The target is aminoglycoside N(6')-acetyltransferase type 1 from a Rhodothermales bacterium, possibly a single domain of it; enzymes of this family acetylate aminoglycoside antibiotics and so confer resistance to them. The binder is a minibinder of 70 residues.

Target sequence: MIRPLDRNSDRERSRWGELRIALFPDLDPAFNDADMAALLARDEQEVLLAFSGDEVVGFAEVALRNLVDGCLTSPVGYLEGIYLVPGHRGKGLSRQLLEAAMGWARAQGCSEFASDSSLDETEAQAWHRRVGFEETYRIVQFRREL

Starting binder sequence: GAKELKIIDEKVPEEDLIEIIQLARGANSEQEAVRLVRSYALENLGFNEEEVRELIRVLKEYGFRSRIAV

In silico complex, binder last:
Amino acid sequence: MIRPLDRNSDRERSRWGELRIALFPDLDPAFNDADMAALLARDEQEVLLAFSGDEVVGFAEVALRNLVDGCLTSPVGYLEGIYLVPGHRGKGLSRQLLEAAMGWARAQGCSEFASDSSLDETEAQAWHRRVGFEETYRIVQFRREL
Amino acid sequence: GAKELKIIDEKVPEEDLIEIIQLARGANSEQEAVRLVRSYALENLGFNEEEVRELIRVLKEYGFRSRIAV
């Protein structure tokens, strides 16, 4: 089952925080706490949870962005993160999370949905193609010290 | 922990960190996010330019890019 995080549930918030650390293991805990608080304070974002029975086994974070390179409309629904515990992958659950995230964006009035991935994240890139995203741009950025 | 983790833990109160993240996430581009965060840090945290650069580097490292593991 996919549904929004219950903002009044300490149990769901705690589990969401644990899964965020699993998605990004080097994430500083203080930053994670502040980022979660920032997400919950905004109406232009949503956190969706995936349940297996009573257990939260994944999440998606979706937001509105006003300007997205490669998109023609504004605002655009944007997939900020998606995670499933390893034992629940390969069973169609990520598509259900994505469908719920797109449904939220559609309800916000969006006609486009977007995401991004680093050039070296080949598995994430392949997932995007499998679930129906089209690649728009690739960028390599350069800098040097002065 | 790296040096960048210390600047957040030691020099950025929790309420200011939340505000900084909201500014960055609400921006329409990375360039706008950097400008807003820089302005906030200079005006509200008393940061010098070196501290601003380290804050920006840490924020970019934790990134507002999509994170996928499914």
């Amino acid at each position: 089952m996919i549904r929004p995080l219950d903002r009044n549930s300490d149990r769901e918030r705690s589990r969401w925080g644990e899964l965020r650390i699993a998605l990004f293991p080097d994430l500083d805990p203080a930053f994670n706490d502040a980022d979660m608080a920032a997400l919950l304070a905004r109406d232009e974002q949503e956190v969706l949870l995936a349940f297996s029975g009573d257990e939260v086994v994944g999440f998606a974070e979706v937001a509105l962005r006003n300007l997205v390179d490669g998109c023609l409309t504004s605002p655009v629904g944007y997939l900020e993160g998606i995670y499933l515990v390893p034992g629940h992958r390969g069973k169609g659950l990520s598509r259900q999370l994505l469908e719920a995230a797109m449904g939220w964006a559609r309800a916000q009035g969006c006609s486009e949905f977007a995401s991004d991935s680093s050039l070296d994240e080949t598995e994430a890139q392949a997932w995007h193609r499998r679930v129906g995203f089209e690649e728009t741009y690739r960028i390599v950025q350069f800098r040097r010290e002065l | 922990g790296a040096k960048e983790l210390k600047i957040i833990d030691e020099k950025v109160p929790e309420e200011d960190l939340i505000e900084i993240i909201q500014l960055a996430r609400g921006a329409n581009s990375e360039q706008e996010a950097v400008r807003l965060v820089r302005s906030y840090a200079l005006e509200n945290l008393g940061f010098n330019e070196e501290e601003v650069r380290e804050l920006i580097r840490v924020l970019k490292e934790y990134g507002f890019r999509s994170r996928i593991a499914v």

Both the structures and the changes in binding described here come from computation, not from experiment, so every effect is a prediction. In the model, the starting design sits on the target in two main ways. Its second helix lays Leu17, Ile18 and Ile21 against a target helix lined by Phe31, Ala34, Ala37 and Ala38, while Arg25 forms a salt bridge with the target's Asp35. Its C-terminal strand pairs, backbone to backbone, with the target strand at Glu80, Ile82 and Leu84. Between these regions, the binder's Tyr62 covers the target's Phe24, Leu27 and Phe31, and Ser66 hydrogen-bonds around Asp116. This starting design is the first incumbent, the design against which replacements are compared.

The first design carries D9E, I18T and G26S. Asp9, in helix 1, lies near the target's Asp28, a like charge; Ile18 packs against target Ala34, Ala37 and Ala38; Gly26 only grazes the target's Arg42. The modelled interaction gets weaker, and the incumbent stays. Glu9 still faces a like charge and Ser26 adds nothing, while Thr18 keeps only Ala38. A smaller, more polar side chain probably suits this alanine-lined surface less well, though the three replacements are not separated.

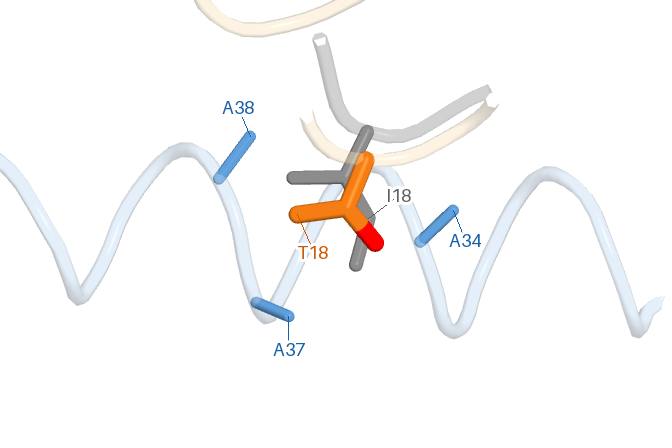
I18T, with the target's Ala34, Ala37 and Ala38; the old side chain is gray, the new one orange and the target's residues blue. Only one of the repeated predictions is pictured each time, with dashes for its possible hydrogen bonds; the description keeps to bonds found in a majority of the models.

The next design combines I18A, F64E and R67F. Besides Ile18, these affect Phe64, whose backbone hydrogen-bonds to the target's Arg65, and Arg67, which packs against target Leu23 and Phe24 while its backbone pairs with Glu80 and Ile82. The predicted interaction becomes much weaker, so the incumbent is kept. The model gives no reliable placement for this binder, so there are no new contacts to read and no single replacement can be blamed.

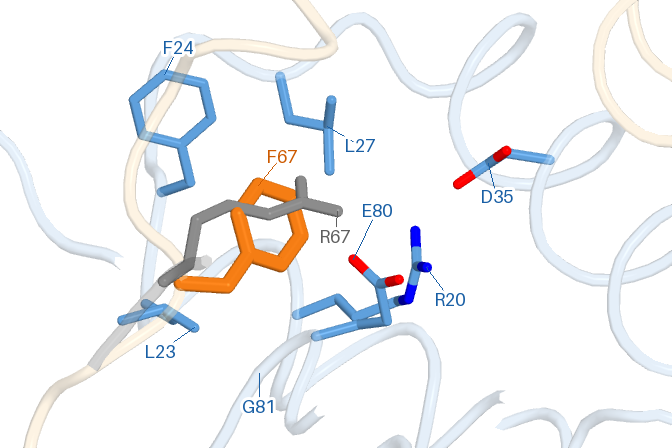
R67F, with the target's Arg20, Leu23, Phe24, Leu27, Asp35, Glu80 and Gly81.

L17A, R25K and S66T come next. Leu17 packs on the target's Phe31 and Ala34, and Arg25 bridges to Asp35 with Arg20 nearby. Ser66 hydrogen-bonds to Ser115, to Asp116 and to the backbone of Leu79. Again the modelled interaction gets far weaker, and the incumbent is unchanged. The binder's position is too uncertain to interpret, which leaves the three effects entangled.

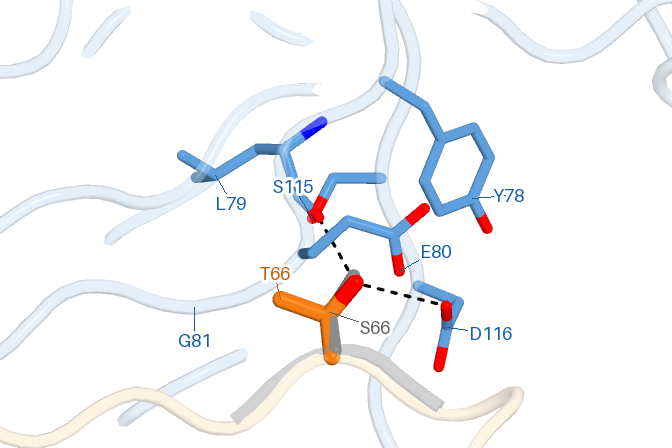
S66T, with the target's Tyr78, Leu79, Glu80, Gly81, Ser115 and Asp116.

A single replacement, L5F, follows in helix 1, where Leu5 makes only slight contact with the target's Asp28. The modelled interaction gets stronger, and this design becomes the incumbent. Phe5 now packs on target Leu27, Asp28 and Phe31, and the binder's Ile8 also reaches Phe31. The larger aromatic side chain likely covers more of this partly greasy patch, enough to outweigh the loss of some contacts made by Tyr62 and Ser66.

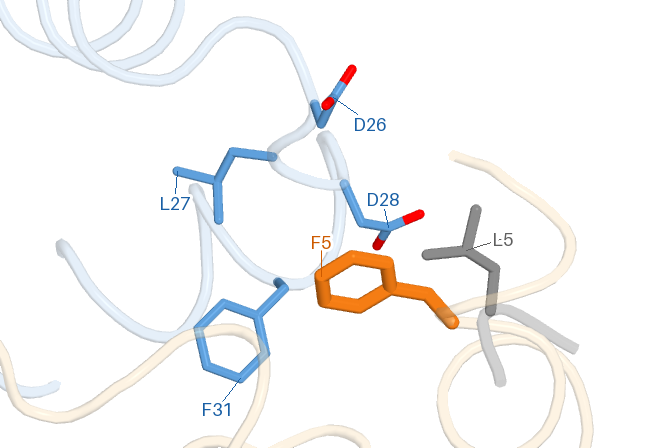
L5F, with the target's Asp26, Leu27, Asp28 and Phe31.

On that background, one design brings together Y62A, S66N and V70I. In the incumbent, Tyr62 hydrogen-bonds to the target's Arg20 and Asp35 and packs on Phe24, Leu27 and Phe31; Ser66 bonds to Asp116 and the backbone of Leu79; Val70 packs among Ile82, Tyr83, Leu84, Ser94 and Trp127. The predicted interaction weakens, and the incumbent remains. Ala62 keeps only Phe31, Asn66 loses its hydrogen bonds, and Ile70 retains every contact of Val70. The loss of Tyr62's large, partly polar side chain is a plausible contributor, but S66N may matter as much.

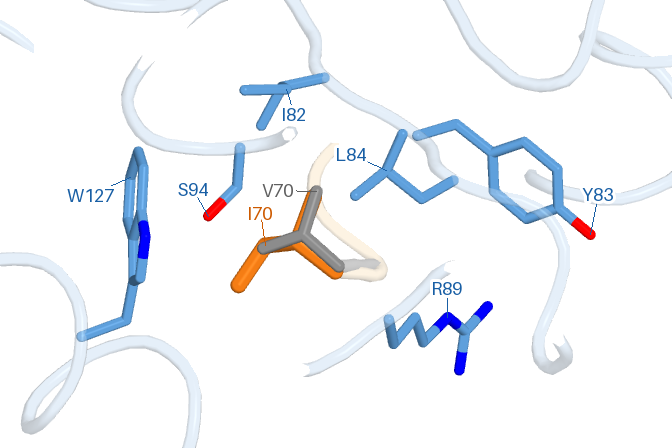
V70I, with the target's Ile82, Tyr83, Leu84, Arg89, Ser94 and Trp127.

Q22M and A69E are paired next. Gln22, on helix 2, packs on the target's Ala38; Ala69, on the strand, packs on Tyr83 while its backbone pairs with Ile82 and Leu84. Here the modelled interaction strengthens, and the design takes over as the incumbent. Met22 reaches Ala41 as well as Ala38, and Glu69 keeps the strand pairing while adding a salt bridge to Arg89. Extra nonpolar contact and a matched charge both offer likely reasons, with the credit shared.

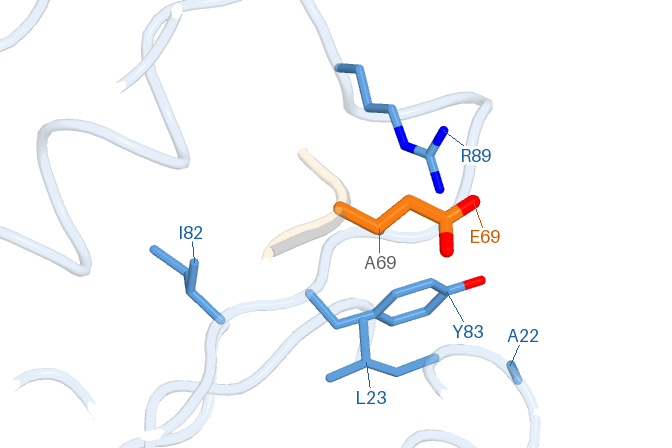
A69E, with the target's Ala22, Leu23, Ile82, Tyr83 and Arg89.

Another design holds I21A, R25K and F64W. Ile21 packs on the target's Phe31, Ala34, Asp35 and Ala38, Arg25 bridges to Asp35, and Phe64 lightly meets Arg65 and Glu80. The computed interaction is much weaker, leaving the incumbent in place. Lys25 preserves the bridge to Asp35 and Trp64 still makes little contact, but Ala21 touches only Ala34. The lost nonpolar bulk at position 21 probably contributes.

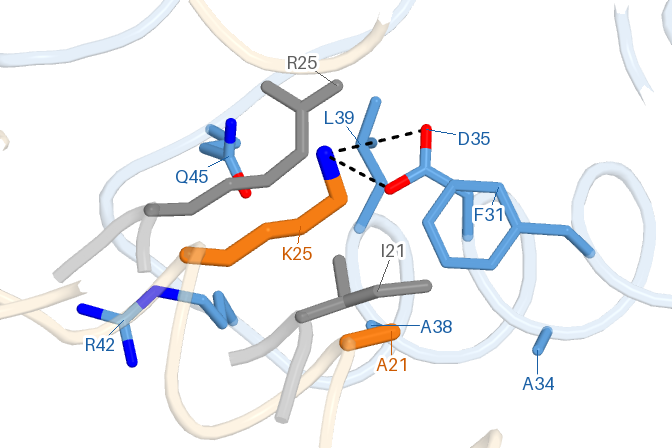
R25K and I21A, with the target's Phe31, Ala34, Asp35, Ala38, Leu39, Arg42 and Gln45.

M22L then tests position 22 alone, where Met22 packs on the target's Ala38 and Ala41. The modelled interaction gets weaker, and the incumbent holds. Leu22 keeps Ala38 but exchanges Ala41 for Arg42. Both side chains are nonpolar, so the likely difference is methionine's longer reach.

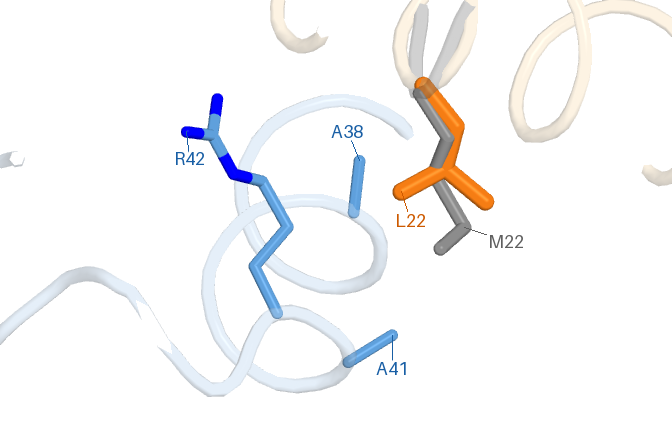
M22L, with the target's Ala38, Ala41 and Arg42.

E4D, R25K and E69A are made together. Glu4 has no steady target contact, Arg25 bridges to target Asp35 and also packs on Leu39, and Glu69 bridges to Arg89. The predicted interaction weakens, and the incumbent carries on. Lys25 retains its salt bridge but loses the packing, whereas Ala69 keeps the strand pairing without the bridge to Arg89. Losing that opposite charge may explain part of the result.

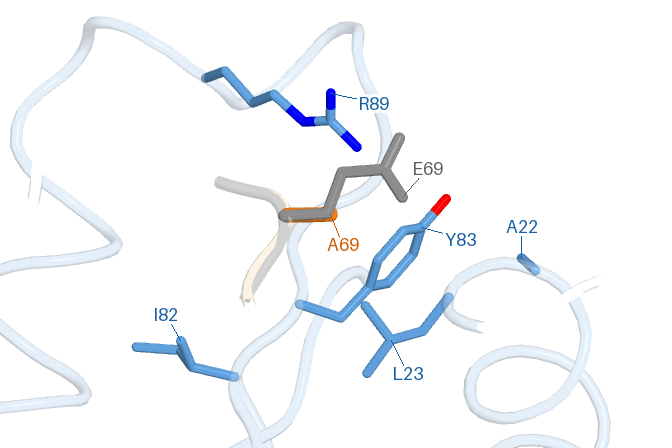
E69A, with the target's Ala22, Leu23, Ile82, Tyr83 and Arg89.

Position 69 changes again in a design with R25K, R67M and E69R. As before, Arg25 bridges to Asp35 and Glu69 to Arg89, while Arg67 packs on the target's Leu23 and Phe24 and pairs through its backbone with Glu80 and Ile82. The modelled interaction becomes far weaker, and the incumbent stays. Met67 keeps its packing but loses the pairing with Glu80; Arg69 loses the salt bridge. Placing a positive charge near the target's own Arg89 is probably unfavorable, though the other replacements may contribute.

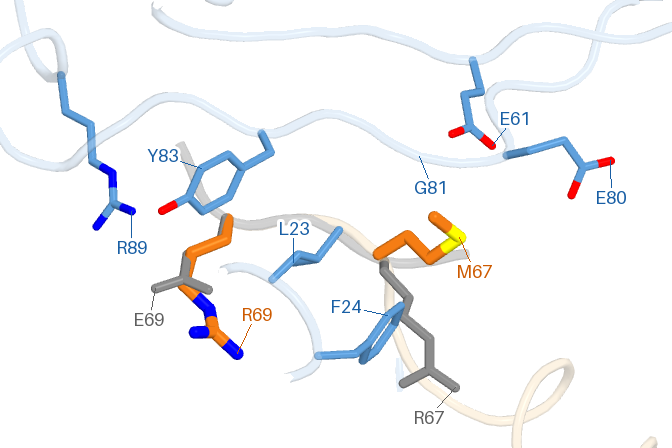
E69R and R67M, with the target's Leu23, Phe24, Glu61, Glu80, Gly81, Tyr83 and Arg89.

F5R, F64A and R65Y form the following set. Phe5 packs on target Leu27, Asp28 and Phe31, while Phe64 and Arg65 make only slight contacts. The outcome is a weaker modelled interaction, and the incumbent is retained. Arg5 hydrogen-bonds to the backbone of Asp26 and packs on Asp26 and Asp28, but gives up Leu27 and Phe31; Tyr65 packs on Ser118. Trading an aromatic ring for a charged chain likely costs nonpolar contact that the new hydrogen bond does not repay.

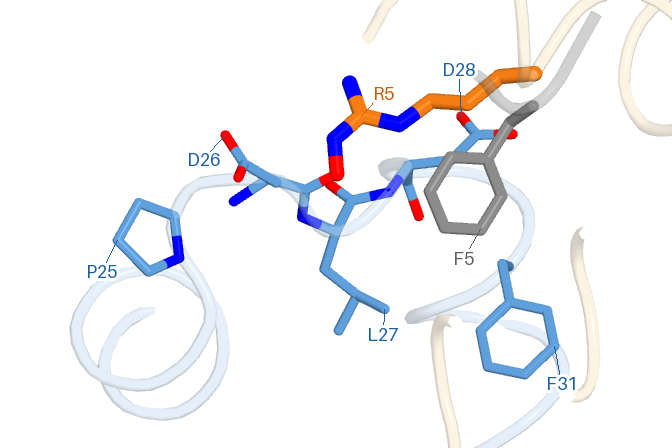
F5R, with the target's Pro25, Asp26, Leu27, Asp28 and Phe31.

R25M is made alone. Arg25 bridges to the target's Asp35, packs on Leu39 and hydrogen-bonds through its backbone to Arg42, although it also sits near the like-charged Arg20. The modelled interaction weakens greatly, so the incumbent does not change. Met25 packs on Ala38, Leu39 and Arg42, but it has no charge with which to answer Asp35, the likeliest reason for the loss.

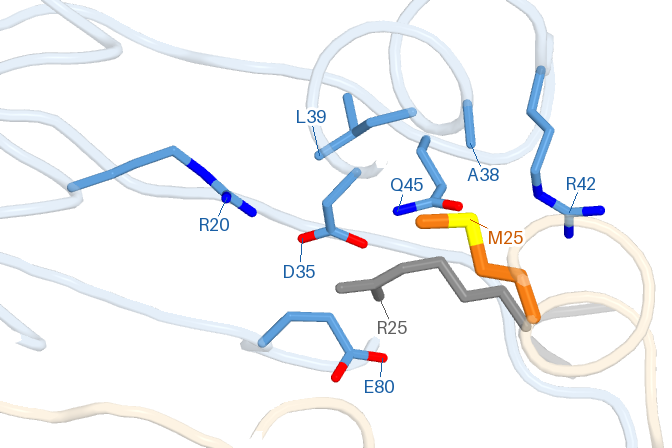
R25M, with the target's Arg20, Asp35, Ala38, Leu39, Arg42, Gln45 and Glu80.

Next come D9R and R67K. Asp9 lies near the target's like-charged Asp28, and Arg67 combines packing on Leu23 and Phe24 with its backbone pairing. The predicted interaction gets weaker, and the incumbent stays. Yet Arg9 forms a salt bridge with Asp28, Lys67 preserves all the listed contacts of Arg67, and Tyr62 gains several. The contacts do not explain this result.

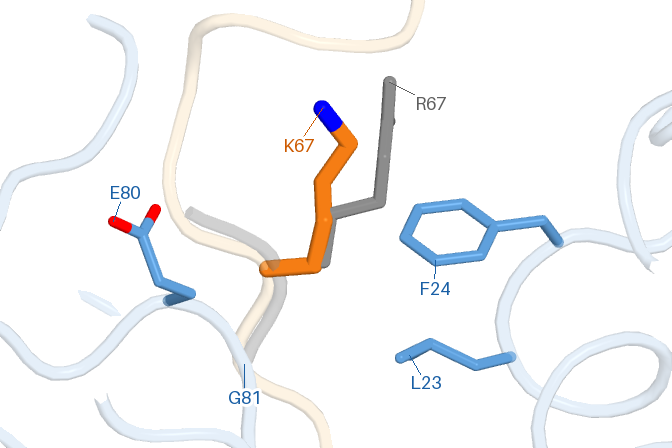
R67K, with the target's Leu23, Phe24, Glu80 and Gly81.

D9R returns alongside N28D and E54A. Asn28 hydrogen-bonds to the target's Asn66 and packs on it; Glu54 has no steady target contact. This time the modelled interaction gets stronger, and the design becomes the incumbent. Arg9 again bridges to Asp28, Asp28 of the binder keeps the hydrogen bond to Asn66 and packs on Leu67, and Ala54 remains clear of the target. Replacing a like charge with an opposite one at position 9 plausibly helps, but the gain belongs to the set.

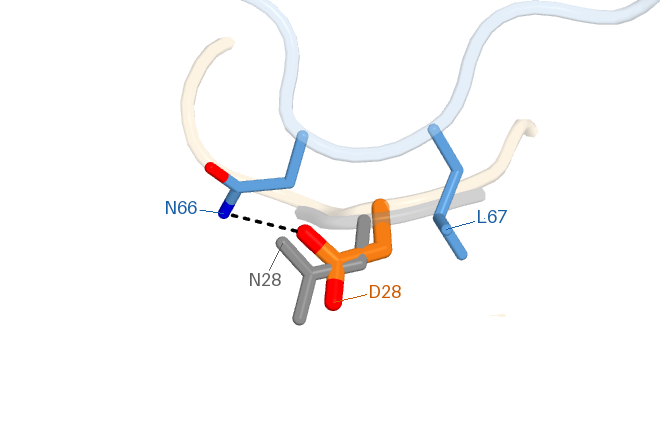
N28D, with the target's Asn66 and Leu67.

N44K, F47L and R67K are now combined. Neither Asn44 nor Phe47 steadily touches the target, while Arg67 keeps its packing and strand pairing. The modelled interaction strengthens, and this design is the new incumbent. Lys67 retains those contacts and adds a salt bridge to the target's Glu121; elsewhere, the binder's Arg53 bridges to Glu145. These matched charges may help, though no replacement is isolated, and Lys44 and Leu47 still make no steady contact.

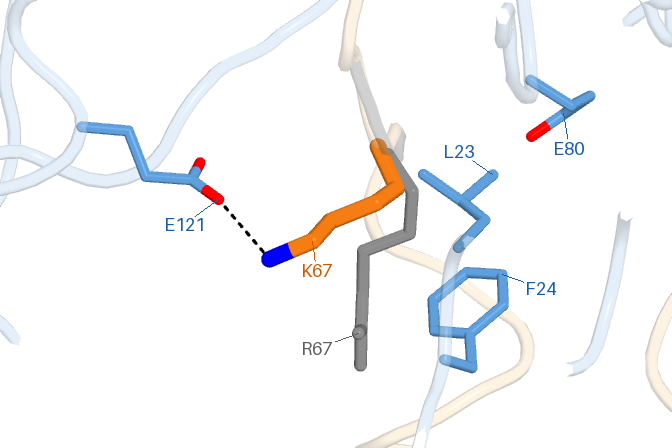
R67K, with the target's Leu23, Phe24, Glu80 and Glu121.

The design after that contains R9Y, I21F and R25K. Arg9 bridges to target Asp28, Ile21 packs on Phe31, Ala34, Asp35 and Ala38, and Arg25 bridges to Asp35. The predicted interaction falls sharply, and the incumbent is kept. Tyr9 has no steady contact, Phe21 loses Ala38, and Lys25 keeps its bridge. The loss of positive charge at position 9 is one likely factor, not an isolated cause.

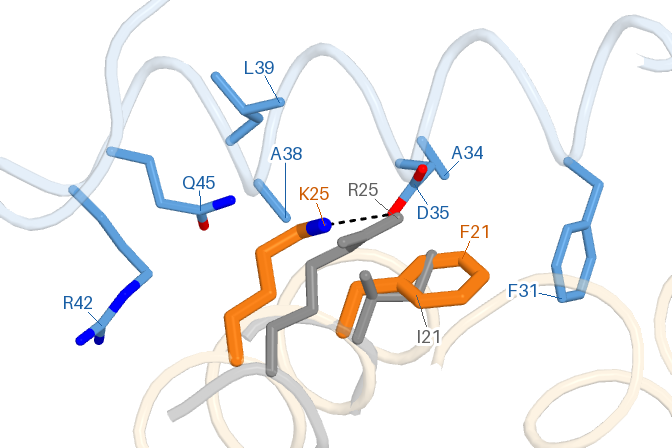
R25K and I21F, with the target's Phe31, Ala34, Asp35, Ala38, Leu39, Arg42 and Gln45.

The best design overall is therefore the one that introduces N44K, F47L and R67K on top of the earlier gains. Its modelled interaction is far stronger than that of the starting design.

Final binder sequence: GAKEFKIIREKVPEEDLIEIIMLARGADSEQEAVRLVRSYALEKLGLNEEEVRALIRVLKEYGFRSKIEV

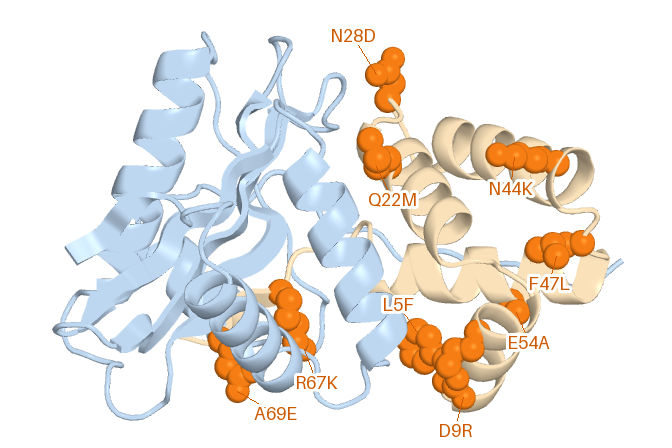
The whole final complex, with the target pale blue, the binder pale orange and the side chains that differ from the start shown as orange spheres.

The predictions favor a binder that meets this target with a nonpolar helix face, a paired strand and well-placed charges. Along helix 2, positions 17, 18 and 21 carry nonpolar side chains against Phe31 and the target's alanines. Smaller or more polar replacements at these positions appear only in weaker designs, as does the bulkier Phe21, but always in company. Position 22 gives a cleaner lesson: methionine is favored over leucine. At position 5, phenylalanine is favored over leucine, and the design that puts arginine there is weaker.

Charge needs equal care. Position 25 needs a positive charge facing Asp35, since methionine alone causes a large predicted loss; lysine keeps the bridge wherever its contacts can be read, but occurs only in weaker, combined designs, so its own cost is unknown. Arginine at position 9 can pair with Asp28, and glutamate at position 69 with Arg89, although neither is tested alone. Position 67 tolerates lysine in the best design, but the same replacement also appears in a weaker one, so its value may depend on its surroundings. The strand pairing at positions 67 and 69 is worth preserving, as are Tyr62 and Ser66, whose replacements occur only in weaker sets. What the predictions advise against is trimming the nonpolar helix face, removing the charge that answers Asp35, or setting like charges against each other near Arg89.